# Substitutions in a minibinder against a halobacterial UspA-like protein

The starting design was a 77-residue minibinder that set its first helix and a five-stranded sheet against a largely helical surface of the target, a UspA-like universal stress protein from Halobacteria. Every structure and binding outcome described here was computed rather than measured.

Target sequence: MYDRILLPTDGGDHAAAAAAHALDLAATYGATLHAVFVIDTGTSALAVSKVEVRDVLEELGEARSREALDAIRSRAADAGVELVVDVLEGDPDERIVDYATDHAVDLVVMGTHGRTGLERYLTGSVAEGVVRDSPAPVMTVSTPADRDASRSEREP

Starting design: SPYRAALEFAALASEFVEEVDEDGNLTVRLRFTAPDDDGTTTYYRIIFYLPDDPDDEAYLTLQRNDNPPKRFELQRQ

Modelled complex:
């Protein structure tokens, strides 16, 4: 059924739940798992112009991506799942959709929220953008807390 | 958007605390750790001050280790 499964991850609890499903599916179908960490550099460079702050963002992004992807590497090895990893920078929904297109991904497995839930202060979420534009089916993975946060994001 | 800037850093944070006051002003407090090559750990504390009124100033403070915090203005465009 699936040959290439994309798992966007930020290393948070929601991403960990999505990782469990993605690993299980990849093992079941003999698919390659693509684990991708996106450092969100969307409009922040435009909102904060100082080089010092931007350098800190990049430093923290590199450190965080290593932690998150190393955890996935260990789990994929334990599960006997072939793994490809990548670190992307930009608007997360755009980078995820582009990756799925460029690598002929068959399924996207992702969390409904990022690590923090701050998405509720923005219009739209990464998952919503991916569902809208993805070239492949999208499986969204949620927790009980996601139900309350998702409702908050939709209300003024 | 200053909210987007707060989200970008919060996605990378070790710890995250948000507070909304009675006037709707949002404060986001973030703590980070980054290992150095020599085995030491650098600590960052970033605080976003995001007022509800678009005429009020949005800014962040950045503190590395025990150094004095620095203030950086956020564009509300």
């Amino acid at each position: 059924m699936y040959d290439r499964i994309l798992l966007p991850t930020d290393g948070g609890d929601h991403a960990a739940a999505a990782a469990a499903h993605a690993l299980d599916l990849a093992a079941t179908y003999g698919a390659t798992l693509h684990a991708v960490f996106v450092i969100d550099t969307g409009t922040s460079a435009l909102a904060v112009s100082k080089v010092e702050v931007r350098d800190v963002l990049e430093e923290l992004g590199e450190a965080r991506s290593r932690e998150a992807l190393d955890a996935i590497r260990s789990r994929a090895a334990d599960a006997g799942v072939e793994l490809v990893v990548d670190v992307l920078e930009g608007d997360p929904d755009e980078r995820i959709v582009d990756y799925a297109t460029d690598h002929a991904v068959d399924l996207v497995v992702m969390g409904t929220h990022g690590r923090t839930g701050l998405e509720r202060y923005l219009t739209g979420s990464v998952a919503e953008g991916v569902v809208r534009d993805s070239p492949a089916p999208v499986m969204t993975v949620s927790t009980p807390a996601d139900r309350d946060a998702s409702r908050s994001e939709r209300e003024p | 958007s200053p909210y987007r800037a707060a989200l970008e850093f919060a996605a990378l944070a070790s710890e995250f605390v948000e507070e909304v006051d009675e006037d709707g002003n949002l404060t986001v407090r973030l703590r980070f750790t980054a290992p150095d090559d020599d085995g030491t750990t650098t600590y960052y504390r970033i605080i976003f001050y995001l007022p509800d009124d678009p005429d009020d100033e949005a800014y962040l403070t950045l503190q590395r280790n025990d150094n004095p915090p620095k203030r950086f203005e956020l564009q509300r465009q």

Binder Phe9, Leu12, Phe32 and Tyr44 gathered around target Leu60, while binder Tyr3, Leu7, Phe16, Leu26 and Val28 covered target Leu118 and Tyr121. Salt bridges joined binder Arg4, Glu18 and Lys70 to target Asp40, Arg120 and Glu52, respectively. Each mutant was built from and compared with the incumbent, the best binder design to that point.

## Phe72Tyr

Phe72, on strand 5, rested against target Lys50, Glu52 and Val53. In the Phe72Tyr mutant, the binder's predicted hold on the target was essentially unchanged. Tyrosine preserved the ring and hydrogen-bonded to target Glu52, apparently for little net gain, so Phe72 stayed.

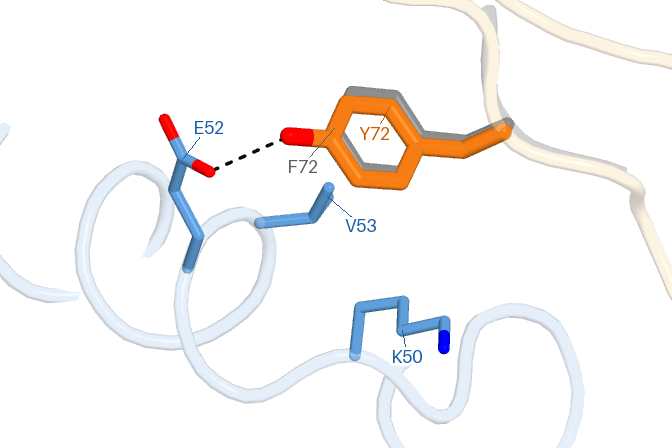
Phe72Tyr beside target Lys50, Glu52 and Val53, with the old side chain gray, the new one orange and target residues blue. Throughout, dashed lines are the polar contacts of just the one model drawn; a bond that most other predictions lack is treated as absent in the text.

## Tyr44His

Tyr44, on strand 3, touched target Val56, Glu59 and Leu60 and hydrogen-bonded to that glutamate. The substitution reduced predicted binding. Histidine reached only Val56, suggesting it was too short to span the patch, and binder Arg4 lost contact with target Leu122.

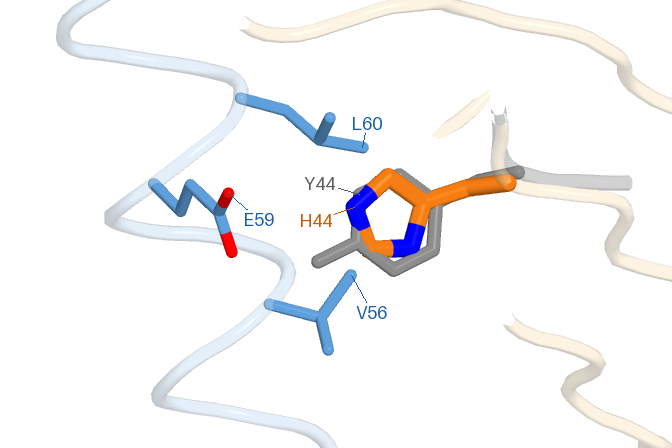
Tyr44His with target Val56, Glu59 and Leu60.

## Phe32Ile and Lys70Gly

Phe32, on strand 2, lay against target Leu60, and Lys70, on strand 5, paired with target Glu52. The double mutant was predicted to bind more loosely. It could not be placed reliably; lost aromatic packing, the missing salt bridge or a strand loosened by glycine could each have contributed.

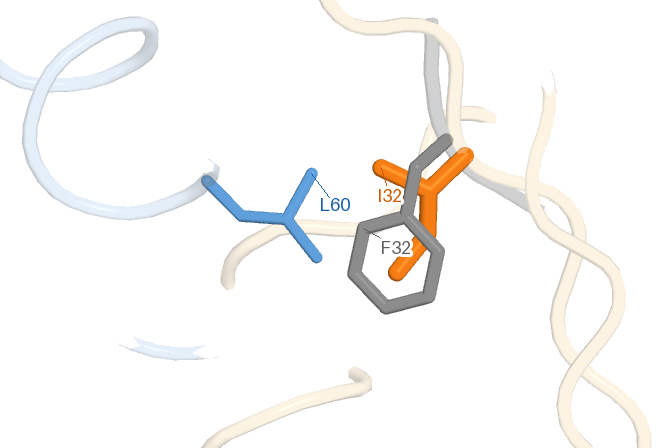
Phe32Ile with target Leu60.

## Arg64His

Binder Arg64, on strand 4, only grazed target Val56. On this prediction, histidine made binding no different. It formed no lasting contact, consistent with a peripheral position, and was not retained.

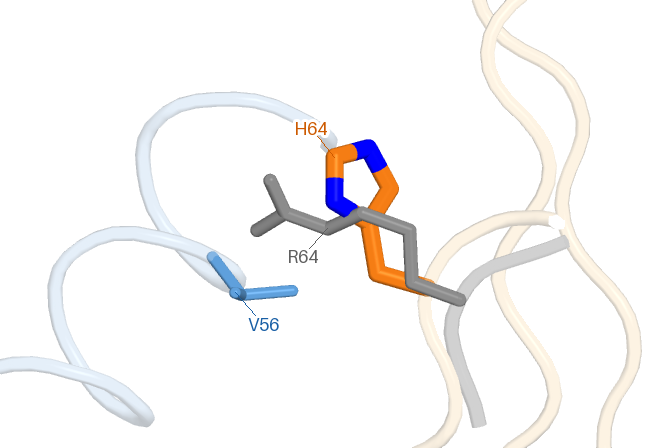
Arg64His with target Val56.

## Ala34Lys

Ala34, on strand 2, scarcely reached target Glu59 and Leu60. In the Ala34Lys mutant, the modelled hold was stronger, and this design became the incumbent. Lysine lay along target Glu59, Leu60 and Ala63 and formed a salt bridge with the glutamate, so its length and charge probably both helped.

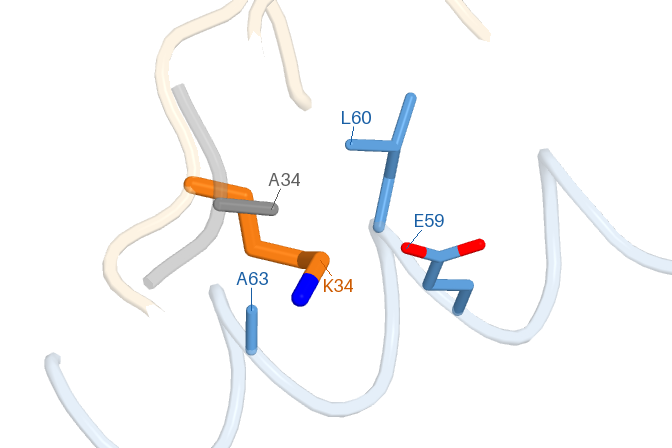
Ala34Lys with target Glu59, Leu60 and Ala63.

## Leu74Lys

Leu74, in the binder's final loop, had no consistent target contact. Lysine there reduced computed binding. It brushed target Leu46, which binder Leu60 now also touched, but these contacts did not explain the decline.

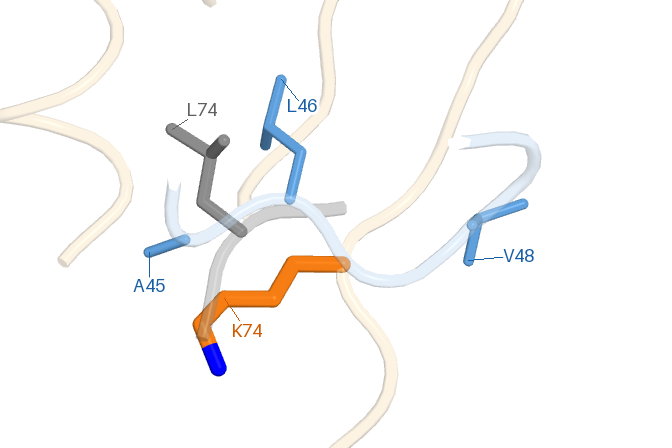
Leu74Lys with target Ala45, Leu46 and Val48.

## Glu8Arg and Glu18Leu

Glu8, on helix 1, sat against the like-charged target Asp40, touched target Thr41 and hydrogen-bonded to the backbone of target Thr43. Glu18, on strand 1, only skimmed target Leu118 and Tyr121 in the incumbent. The mutant was predicted to bind about as tightly, and neither substitution was kept. Arg8 formed salt bridges with target Asp40 and Asp91, and Leu18 met target Leu118. Binder Arg4, however, lost its own bridge to Asp40, possibly offsetting the gains.

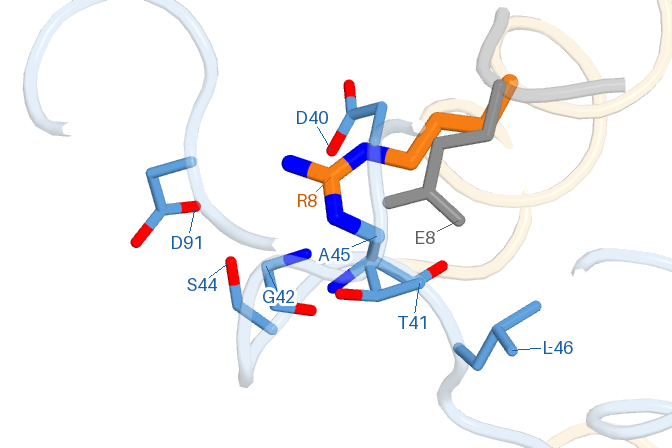
Glu8Arg with nearby target residues, including Asp40, Gly42, Ala45 and Asp91.

## Phe16Thr

Phe16, on strand 1, leaned on target Thr116. On this prediction, threonine made no appreciable difference, and the incumbent stood. That contact disappeared, as did the hydrogen bond from binder Ala13 to target Arg115, while binder Glu18 settled against target Leu118, perhaps compensating.

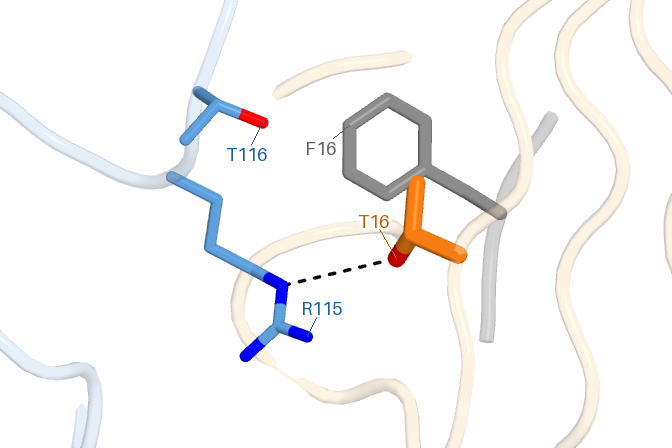
Phe16Thr with target Arg115 and Thr116.

## Ala13Glu

Ala13, in the loop after helix 1, hydrogen-bonded through its backbone to target Arg115. In the Ala13Glu mutant, the predicted hold was far weaker. No dependable binding arrangement emerged. Since Phe16Thr had lost the same bond without penalty, the likelier cause was a large, charged side chain that this loop position could not accommodate.

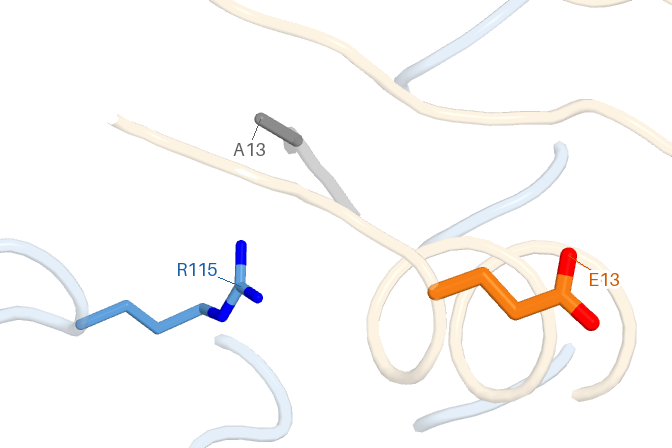
Ala13Glu laid onto the incumbent's pose, with target Arg115.

## Ala10Phe

Ala10, on helix 1, made glancing contact with target Arg115, Thr116 and Leu118. Phenylalanine reduced expected binding. It packed against all three and added a backbone hydrogen bond to the arginine, so the contacts did not account for the loss; its bulk may have disturbed the surrounding fit.

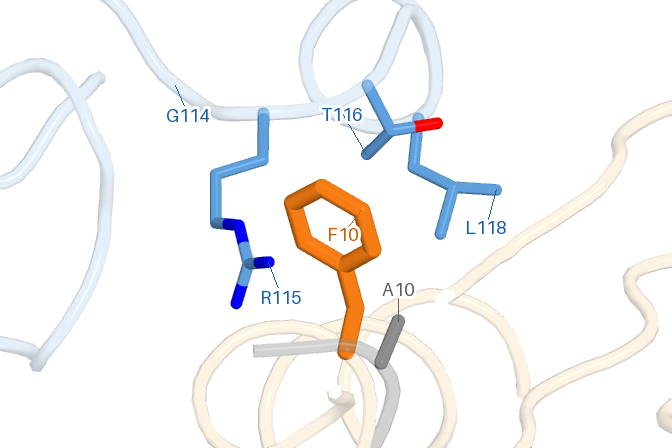
Ala10Phe with target Gly114, Arg115, Thr116 and Leu118.

## Phe72Arg

Phe72 still covered target Lys50, Glu52 and Val53. With arginine there, the binder was predicted to attach more loosely. The decline came despite a new salt bridge to target Glu52, which binder Leu62 also now touched. Together with the tolerated tyrosine, this suggested that an aromatic ring suited the site better than a complementary charge.

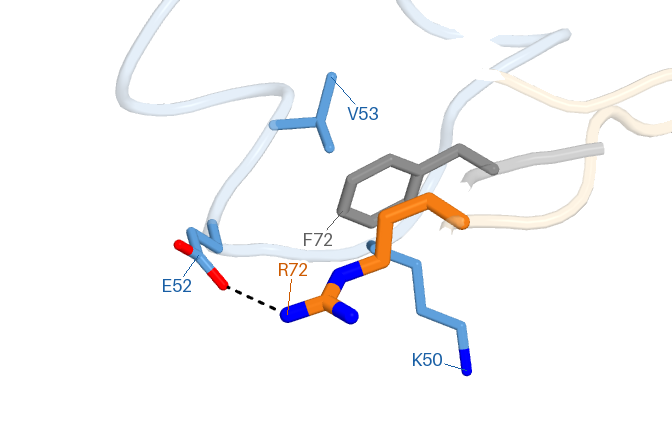
Phe72Arg with target Lys50, Glu52 and Val53.

## Val28Leu

Val28, on strand 2, lacked a persistent target contact in the incumbent. On this prediction, leucine left binding about the same, and valine stayed. The longer side chain reached target Leu118, but that contact seemed to add little.

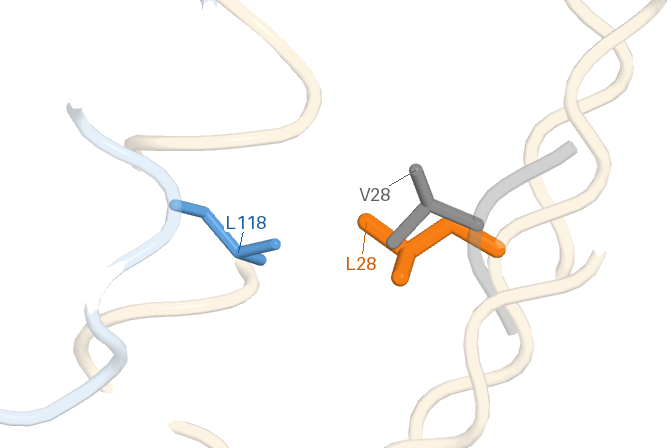
Val28Leu with target Leu118.

## Leu7Phe and Phe9Arg

On helix 1, Leu7 touched target Leu122, and Phe9 nestled among target Leu46, Val53, Val56, Leu57 and Leu60. In the double mutant, the computed hold was far weaker. Its placement was uncertain. Putting a charge into a hydrophobic cluster was a plausible cause, although added bulk at position 7 could also have contributed.

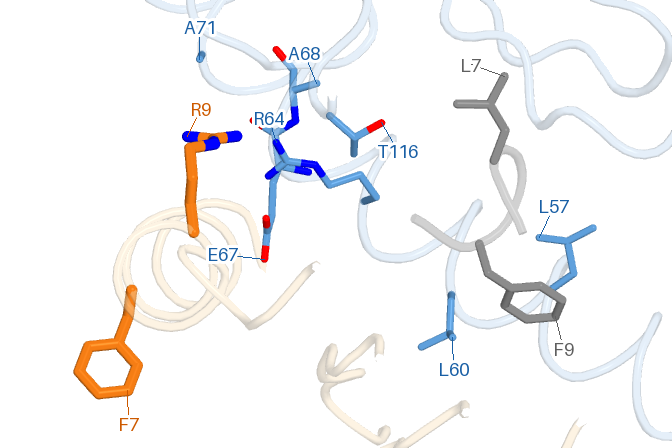
Leu7Phe and Phe9Arg laid onto the incumbent's pose, with target residues including Leu57, Leu60, Arg64 and Thr116.

## Phe16Val

Phe16, which contacted target Thr116, was next replaced by valine. This left predicted binding as it was, and the incumbent remained. Valine made no stable contact, while binder Val28 gained one with target Leu118. As with threonine, the ring appeared dispensable.

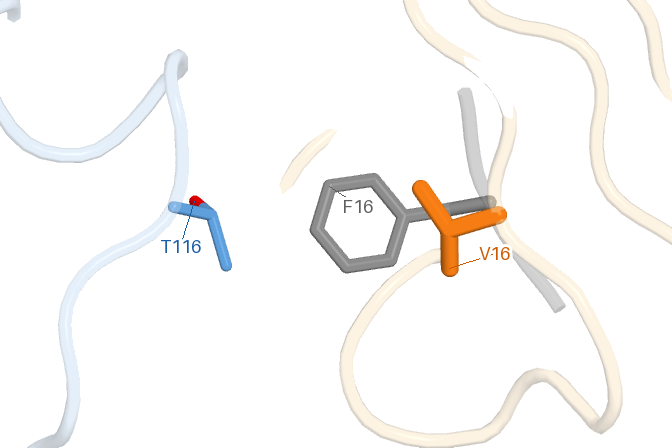
Phe16Val with target Thr116.

## Gln75Pro

Gln75, in the final loop, rested on target Val48. The mutant was expected to bind much like the incumbent and was not adopted. Proline only brushed target Ala45, while binder Glu8 gained a hydrogen bond to target Thr43 and binder Val28 met target Leu118. The glutamine side chain probably contributed little.

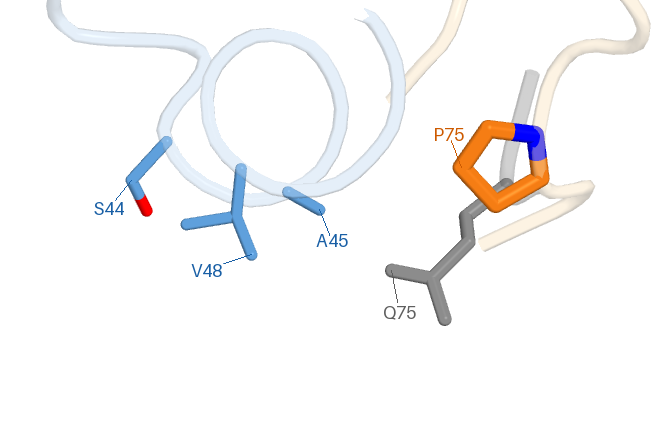
Gln75Pro with target Ser44, Ala45 and Val48.

## Tyr3Asp

Tyr3, early in helix 1, lay against target Tyr121. On this prediction, aspartate made binding far weaker. The mutant had no well-defined position on the target, suggesting that the aromatic pairing was an anchor that a short, charged side chain could not replace.

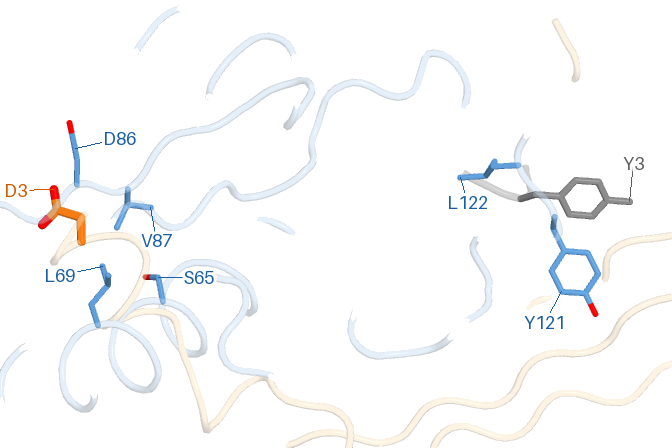
Tyr3Asp laid onto the incumbent's pose, with target residues including Tyr121 and Leu122.

## Glu8Ala

Glu8 still sat against target Asp40, Thr41 and Thr43. In the Glu8Ala mutant, the predicted hold was stronger, and it became the incumbent, with Lys34 retained. Alanine touched only Asp40, so relief of charge repulsion probably outweighed the lost hydrogen bond to Thr43. Arginine had also removed that repulsion, but in a double mutant that lost binder Arg4's salt bridge.

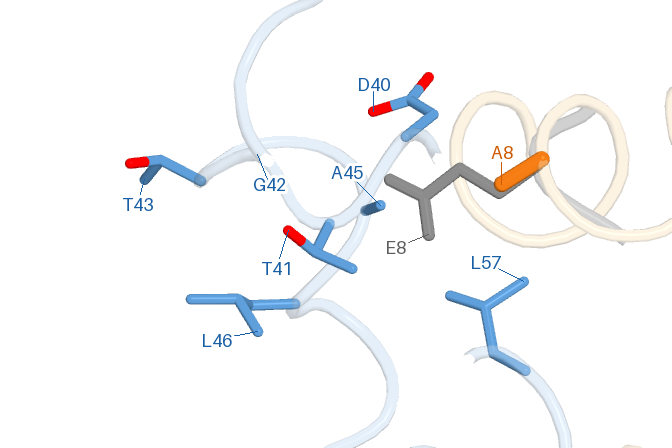
Glu8Ala with nearby target residues, including Asp40, Thr41, Gly42 and Thr43.

## Leu7Ala and Phe16Val

In the new incumbent, Leu7 contacted target Leu118, Glu119 and Leu122, and Phe16 contacted target Thr116. Together, the substitutions boosted predicted binding, and both were kept. Ala7 touched only target Leu118 and Val16 hardly reached target Thr116, so the contacts did not explain the gain; smaller side chains may have let the helix seat better. The earlier neutrality of Phe16Val pointed toward Leu7Ala, but that comparison preceded Glu8Ala, and Leu7Ala was never tested alone.

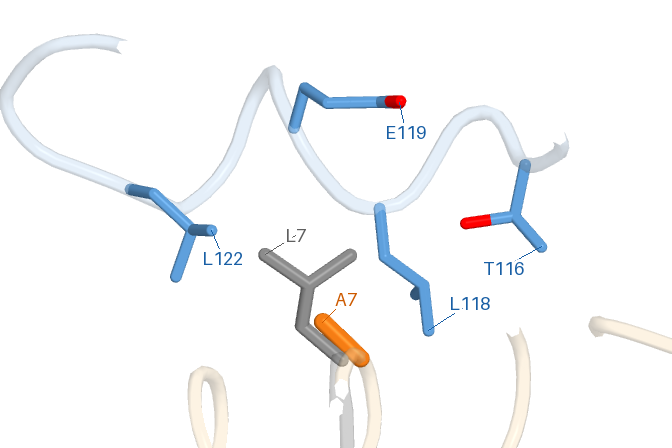
Leu7Ala with target Thr116, Leu118, Glu119 and Leu122.

## Leu7Ala, Glu8Ala, Phe16Val and Ala34Lys combined

The best design carried these four substitutions. Its interface was modelled with confidence, and its predicted binding was far better than that of the starting design.

Final design: SPYRAAAAFAALASEVVEEVDEDGNLTVRLRFTKPDDDGTTTYYRIIFYLPDDPDDEAYLTLQRNDNPPKRFELQRQ

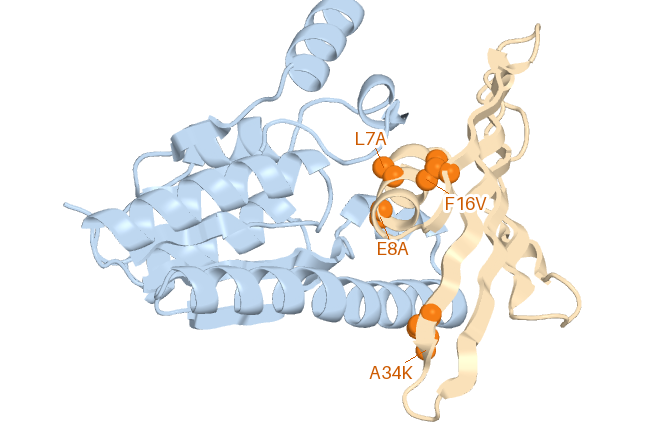
The final complex, with the target pale blue, the binder pale orange and side chains that differ from the start as orange spheres.

The predictions favored hydrophobic coverage of two target patches. On the target helix spanning Val53 to Leu60, binder Phe9, Leu12 and Phe32 supplied nonpolar packing, though none was varied alone. Beside them, the preferred residues were tyrosine at 44, an aromatic ring at 72 and lysine at 34, which both packed and paired with target Glu59. At target Leu118 and Tyr121, binder Tyr3 appeared to be the anchor, whereas position 16 needed no ring.

Between these patches, the predictions favored small side chains, with alanine at binder positions 7, 8, 10 and 13. In that arrangement, the binder backbone hydrogen-bonded to target Arg115 and binder Arg4 paired with target Asp40. They disfavored acidic residues at 3, 8 and 13, a bulky ring at 10, lysine at 74, and trading the aromatic rings at 3, 72 and probably 9 for charges, even where a salt bridge was available.